How can a small protein cover a patch of aromatic and aliphatic side chains while also satisfying the polar backbone beside it? Burying greasy surface is generally favorable, but a backbone group taken out of water needs a new hydrogen-bond partner. The helices and loops of this site, on an excisionase family DNA binding protein from Pseudoteredinibacter, pose both problems.

The target sequence, which may be one domain of the protein: MDNNFRTPVQLSVLPPVMGQEQFATYCGTTKDTVRGWVQTGTLPSVKIGRQRLVNLSLLQDELKAGKEFFESGHYTDS

The starting design, an 80-residue minibinder: MSRLDRAATRGFSRRQLRRLLRANPIYVAQIGDQLFVIAGGYAFSVPSPRRRRRFRRMWRRVRRRGLDPAEAVLEFLYEQ

Predicted structure:
């Protein structure tokens, strides 16, 4: 049927949340670094069950709104 | 084959990278102490503190003076 075209395994649409290890891979950094960012409120995150995931939807919205500095304490639980 | 430092450009040729940077919004995000240039679904890291300071100085100039952001970023990434 179809031949040599391989669609990338990654979807063309990103999910609204992302695991910390997968996010680290996307950014070219380490899981420990991303965990630190999430723990210190440097990145937006959301709890789903007992896991804390990167809130990719909010991150993308903030980038589109022009945010350039992500510093500790900005994304605290509320 | 290549003598160029391709890590900063993630294997893009200069022409491919220019096309990417011109066709997509360019976002700059410093997350903690790591700086990223984001375009077209790709993140290009600027890993050293010295290069990060140089990038921020250049980026401020681009925004203030209305310079071409795609060309400025292209020059920066390929310079390194």
């Amino acid at each position: 049927m179809d031949n040599n075209f391989r669609t990338p395994v990654q979807l063309s649409v990103l999910p609204p949340v992302m695991g910390q290890e997968q996010f680290a891979t996307y950014c070219g950094t380490t899981k420990d670094t991303v965990r630190g960012w999430v723990q210190t409120g440097t990145l937006p995150s959301v709890k789903i069950g007992r896991q804390r995931l990167v809130n990719l939807s909010l991150l993308q919205d903030e980038l589109k709104a022009g945010k350039e500095f992500f510093e500790s304490g900005h994304y605290t639980d509320s | 084959m290549s003598r160029l430092d391709r890590a900063a450009t993630r294997g893009f040729s200069r022409r491919q990278l220019r096309r990417l940077l011109r066709a997509n919004p360019i976002y700059v995000a410093q997350i903690g102490d790591q700086l990223f240039v984001i375009a077209g679904g790709y993140a290009f890291s600027v890993p050293s503190p010295r290069r990060r300071r140089r990038f921020r100085r250049m980026w401020r100039r681009v925004r203030r003076r209305g310079l071409d952001p795609a060309e400025a970023v292209l020059e920066f990434l390929y310079e390194q």

All structures and binding effects here are computed predictions, not laboratory measurements. Each round modifies the current lead, initially the starting design, and is judged against it. Replacements always refer to the binder.

## Round 1: Positions 28 and 56

What happens when V28A and R56S shorten two side chains? The modelled interface deteriorates. Binder Arg56, in helix 3, rests against target Phe69, whereas serine finds no steady partner. Position 28, in strand 1, only grazes target Lys67 and Glu68 either way. Losing the arginine's reach is a plausible cause, though the binder also shifts and neither replacement is tested alone.

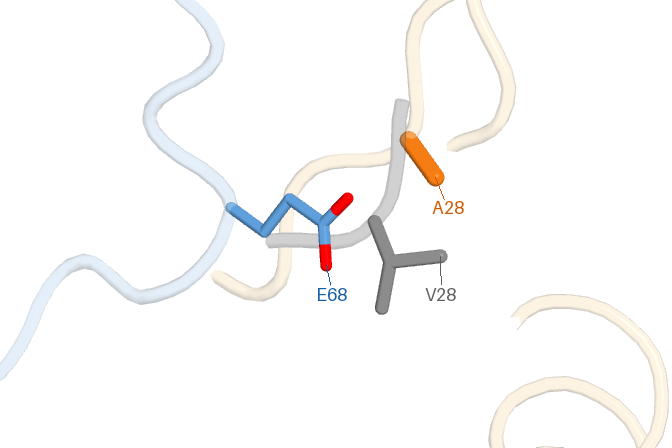
V28A near target Glu68, with the old side chain in gray, the new one in orange and the target in blue. Here and below, any dashes link polar atoms that lie close in one sampled model; some don't hold up in repeat predictions, and the text doesn't count them.

## Round 2: Positions 42 and 43

How does strand 3 respond to Y42W and A43P? The modelled interface improves, and this variant becomes the current lead. Binder Tyr42 has no lasting contact, but the larger tryptophan reaches target Val9 and Leu11. Binder Ala43 only brushes target Tyr26, while proline settles against both Tyr26 and Cys27. Either replacement, or both, may help by burying more nonpolar surface.

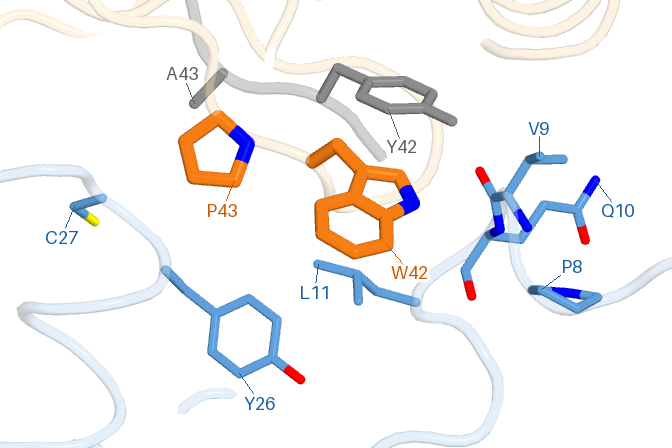
Y42W and A43P with target Pro8, Val9, Gln10, Leu11, Tyr26 and Cys27.

## Round 3: Positions 11 and 27

What follows from G11E with Y27T? The pair makes the modelled interface deteriorate. In strand 1, binder Tyr27 spans target Leu63 and Lys64, but threonine reaches only Leu63. The new glutamate in helix 1 finds no stable partner. The binder moves, and its Arg10 loses a hydrogen bond to the backbone of target Tyr26, so both lost packing and lost bonding may contribute.

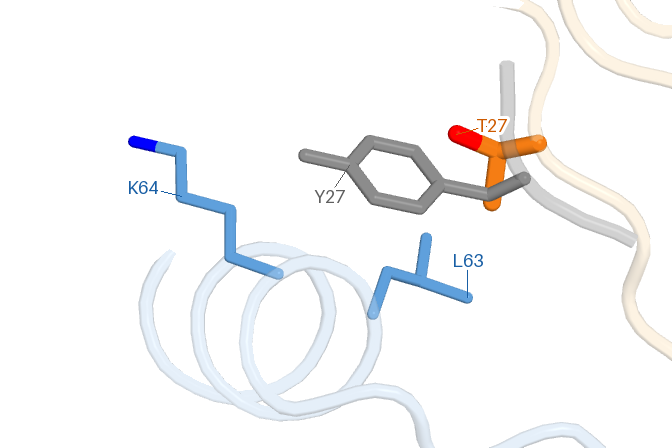
Y27T beside target Leu63 and Lys64.

## Round 4: Positions 11 and 40

What if G11E comes with G40A instead? Again the modelled interface deteriorates. The glutamate now meets target Phe5, while binder loop position 40 trades faint contacts with target Val9, Gln10 and Leu11 for one with Pro8. Binder Arg10 again loses its hydrogen bond. The loop may need glycine's backbone freedom, but the two effects cannot be separated.

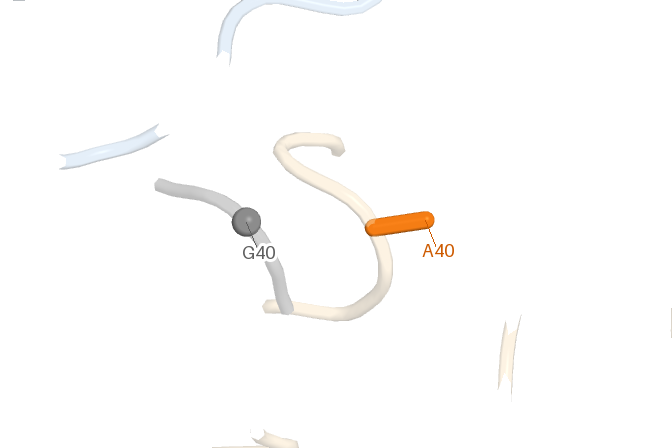
G40A, with no target residue near enough to be drawn.

## Round 5: Positions 27 and 28

How does strand 1 take Y27P and V28P? The modelled interface deteriorates sharply, and the binder can no longer be placed reliably. In the current lead, Tyr27 covers target Leu63 and Lys64, while Val28 makes little contact. Proline lacks a backbone amide hydrogen and restricts chain geometry, so two in succession probably distort this strand.

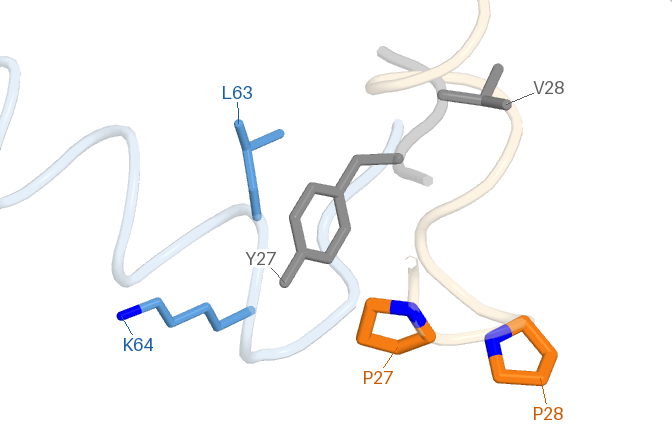
Y27P and V28P laid onto the earlier design's pose, near target Leu63 and Lys64.

## Round 6: Positions 36 and 42

What comes of exchanging aromatic for aliphatic side chains with F36I and W42L? The result is a large deterioration of the modelled interface. In strand 2, binder Phe36 touches target Cys27 and Trp37, and isoleucine keeps only Cys27. Leucine gives up the tryptophan's contacts with target Val9 and Leu11. The binder also shifts and loses its Arg10 hydrogen bond. Broad rings seem to cover surface that these smaller groups cannot.

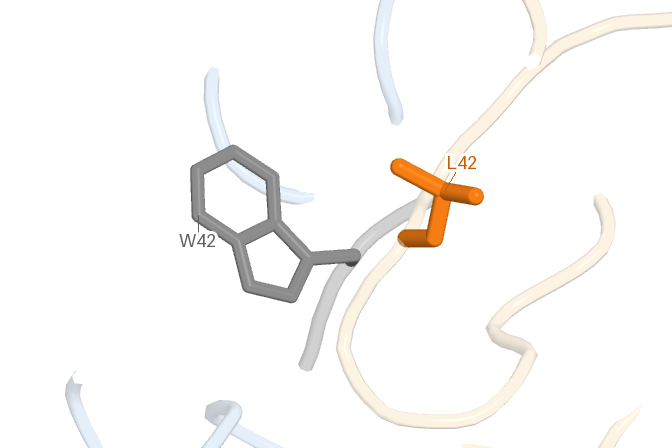
W42L, with the old binder laid onto the new pose and no target residue close enough to show.

## Round 7: Positions 12 and 30

What do F12L and Q30S do together? The modelled interface deteriorates markedly. Binder loop position 12, previously without a steady partner, gains target Phe5. Serine preserves the glutamine's backbone hydrogen bonds to target Glu68 and Phe70 and its contact with Phe69, so local contacts do not explain the result.

The cost may lie in the binder's repositioning. Despite some new contacts, its Arg10 and Gln34 lose hydrogen bonds to target Tyr26 and Thr29, and its Phe36 leaves target Trp37.

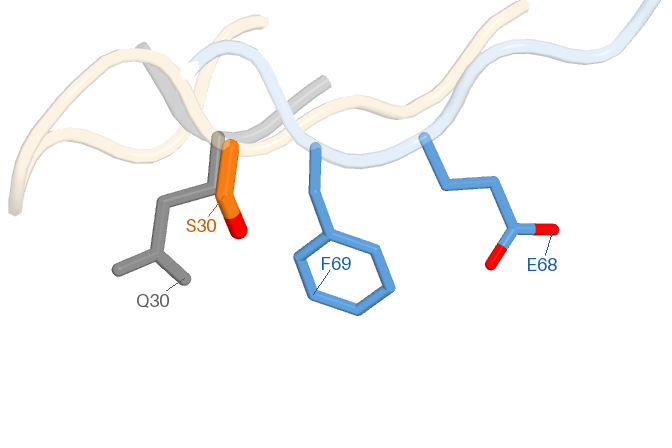
Q30S with target Glu68 and Phe69.

## Round 8: Positions 27 and 28 again

How do Y27V and V28E fare? They cause the modelled interface to deteriorate severely, leaving no trustworthy placement from which to read new contacts. Valine normally suits a strand, so proline's backbone restrictions cannot account for both variants at these positions. Both remove the tyrosine that covers target Leu63 and Lys64, which suggests that the ring matters, although both also remove binder Val28.

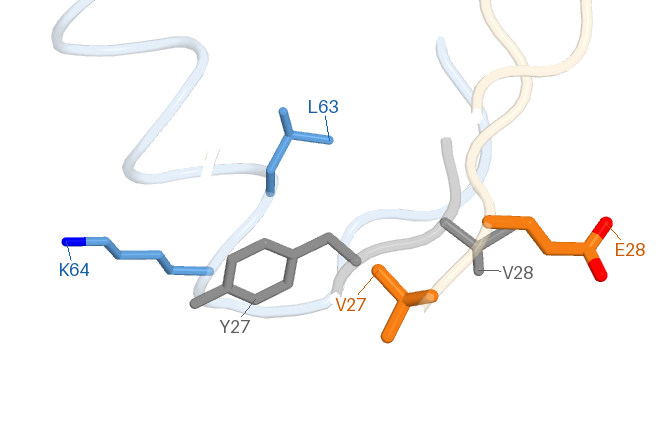
Y27V and V28E near target Leu63 and Lys64.

## Round 9: Positions 10 and 24

What is the effect of R10W with N24L? The modelled interface deteriorates greatly. Binder Arg10, in helix 1, donates a hydrogen bond to the backbone of target Tyr26, whereas tryptophan simply lies against that residue. In a binder loop, leucine loses the asparagine's glancing contact with target Gln10. Packing may be a poor substitute for the hydrogen bond here, or the loop may need its asparagine.

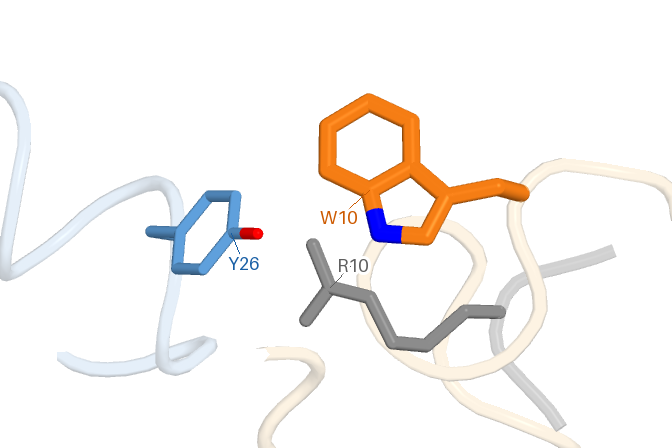
R10W beside target Tyr26, with the old binder laid onto the new pose.

## Round 10: Positions 29 and 30

Where do A29F and Q30S take the design? The modelled interface deteriorates steeply, with no dependable bound arrangement. In the current lead, Ala29 sits against target Phe70, right beside the backbone bonds made by binder Gln30. A phenyl ring may crowd that close approach, but Q30S also features in the large deterioration of round 7 and could share the blame.

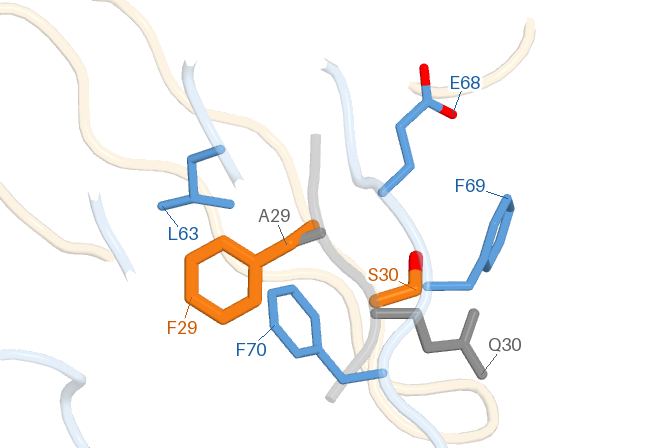
A29F and Q30S with target Leu63, Glu68, Phe69 and Phe70.

## Round 11: Position 32

What does G32I do alone? This one replacement makes the modelled interface deteriorate drastically. Binder Gly32, in the loop after strand 1, forms a backbone hydrogen bond with target Phe70. With isoleucine, the binder's placement becomes uncertain. A side chain that branches next to the backbone may clash or resist the turn needed here.

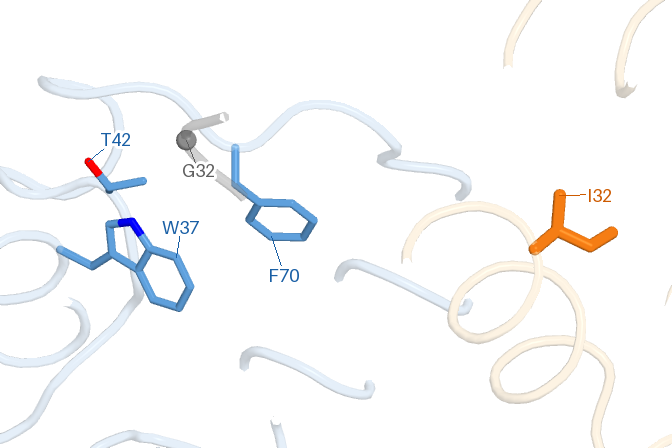
G32I laid onto the earlier design's pose, near target Trp37, Thr42 and Phe70.

## Round 12: Position 32 again

And what does G32N do? The modelled interface is essentially unchanged, so the current lead keeps glycine. Asparagine retains the backbone bond to target Phe70, and binder Arg56 gains a salt bridge to target Glu68 and contact with Phe69. Asparagine adopts glycine-like turn conformations more readily than isoleucine does, which could explain the difference between them.

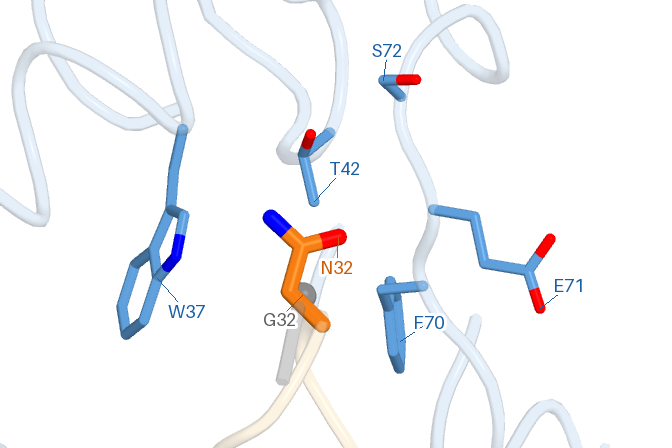
G32N among target Trp37, Thr42, Phe70, Glu71 and Ser72.

## Round 13: Position 45

How does S45P in strand 3 affect the design? The modelled interface improves, and the proline joins the current lead. Serine only skims target Cys27, and proline has no persistent contact. Binder Arg56 picks up target Glu68 and Phe69, but it does so in round 12 without benefit, so contacts alone do not explain the gain. Proline may stiffen the binder in a useful shape.

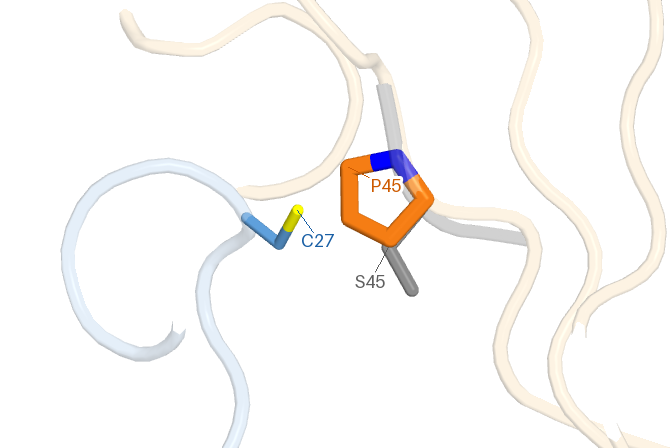
S45P near target Cys27.

## Round 14: Positions 40 and 43

What happens when G40Y and P43M add bulk? A large deterioration of the modelled interface follows. In the current lead, loop residue Gly40 makes a backbone hydrogen bond with target Leu11, which tyrosine merely grazes. Methionine keeps the proline's contacts with target Tyr26 and Cys27 and adds Phe23. However, the binder shifts, its Trp42 leaves target Leu11 and its Arg56 salt bridge breaks. As in round 4, losing the glycine may disturb the loop.

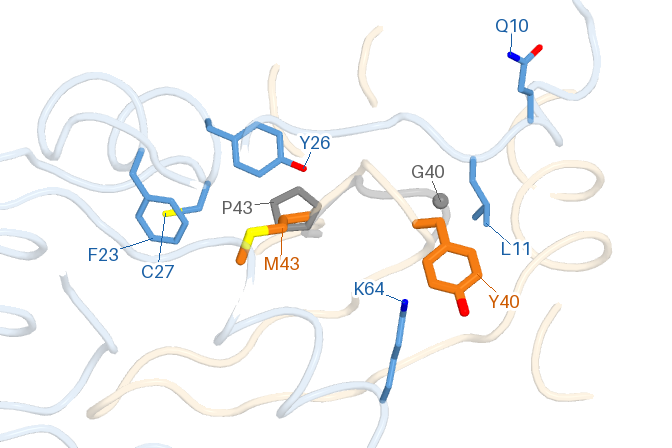
G40Y and P43M with target Gln10, Leu11, Phe23, Tyr26, Cys27 and Lys64.

## Round 15: Positions 11 and 38

What results from pairing G11E with I38F? The modelled interface improves, and both replacements enter the current lead. Unlike glycine, the glutamate lies against target Tyr26, while phenylalanine in strand 2 keeps the isoleucine's contact with target Leu63.

The binder resettles. Its Ala8 gains packing and a backbone hydrogen bond with target Tyr26, as its Arg10 and Gly41 lose their bonds to that residue. Target Glu68 gains contact with binder Ala29 but loses its salt bridge to binder Arg56. Since G11E also appears in two unfavorable pairs, the gain may come from the larger ring or from the combination.

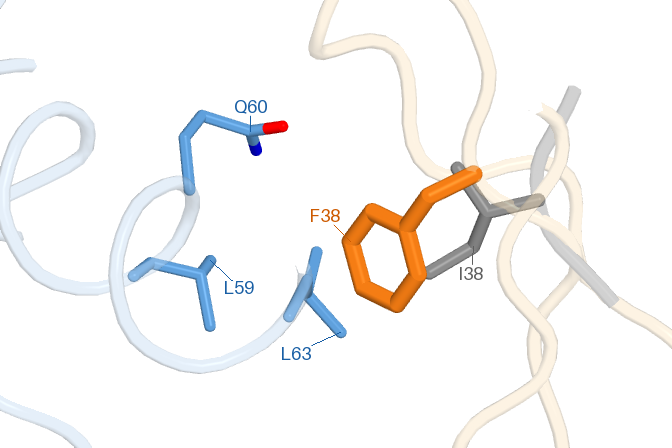
I38F beside target Leu59, Gln60 and Leu63.

## Round 16: Positions 11 and 31

How do E11L and I31T play out? The modelled interface deteriorates strongly, and the current lead stands. Leucine maintains the glutamate's contact with target Tyr26. In strand 1, binder Ile31 nestles among target Trp37, Leu43 and Phe70. Threonine exchanges Leu43 for target Thr42, and binder Gly32 loses its backbone bond. A hydroxyl in this nonpolar cluster is the likelier problem, though it is not tested alone.

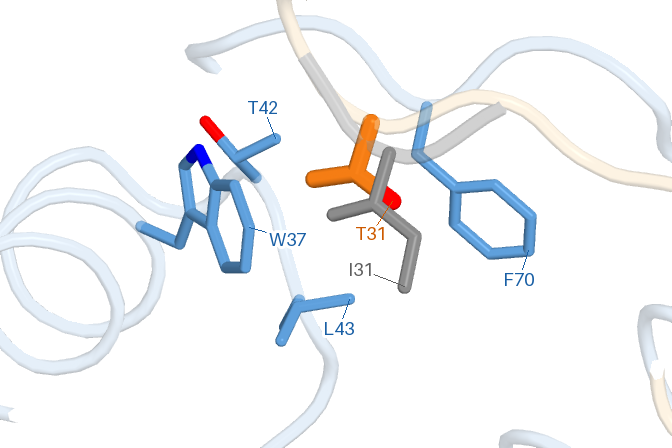
I31T among target Trp37, Thr42, Leu43 and Phe70.

## What the predictions favor

The best design overall carries G11E, I38F, Y42W, A43P and S45P. Its modelled interface is greatly improved over the start and is predicted with confidence.

Its sequence: MSRLDRAATREFSRRQLRRLLRANPIYVAQIGDQLFVFAGGWPFPVPSPRRRRRFRRMWRRVRRRGLDPAEAVLEFLYEQ

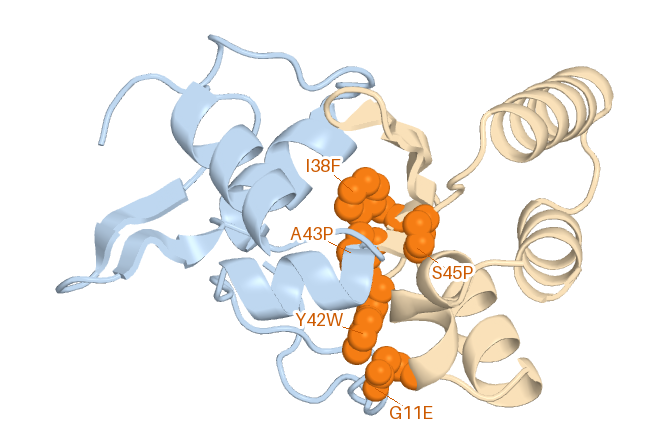
The whole final complex, with the target pale blue, the binder pale orange and side chains that differ from the start as orange spheres.

The predictions favor a binder whose backbone at positions 30 and 32 pairs with target Glu68 and Phe70, with nonpolar packing alongside. Binder Tyr27 and Phe38 bring rings to target Leu63, while binder Ile31 and Phe36 meet target Trp37. Binder Gln34 adds a hydrogen bond to target Thr29.

Around target Tyr26, they favor close contact from helix 1, a large aromatic at binder position 42 and proline at 43 and 45. In the final model, binder Trp42 lies against target Leu14 and Tyr26, and both prolines touch target Cys27.

Because most replacements come in pairs, individual preferences remain tentative. The predictions lean toward keeping binder position 29 small, glutamine at 30, glycine at 40 and glycine or asparagine at 32. They argue against removing the rings at 27, 36 and 42, placing prolines at 27 and 28, making 31 polar or putting isoleucine at 32.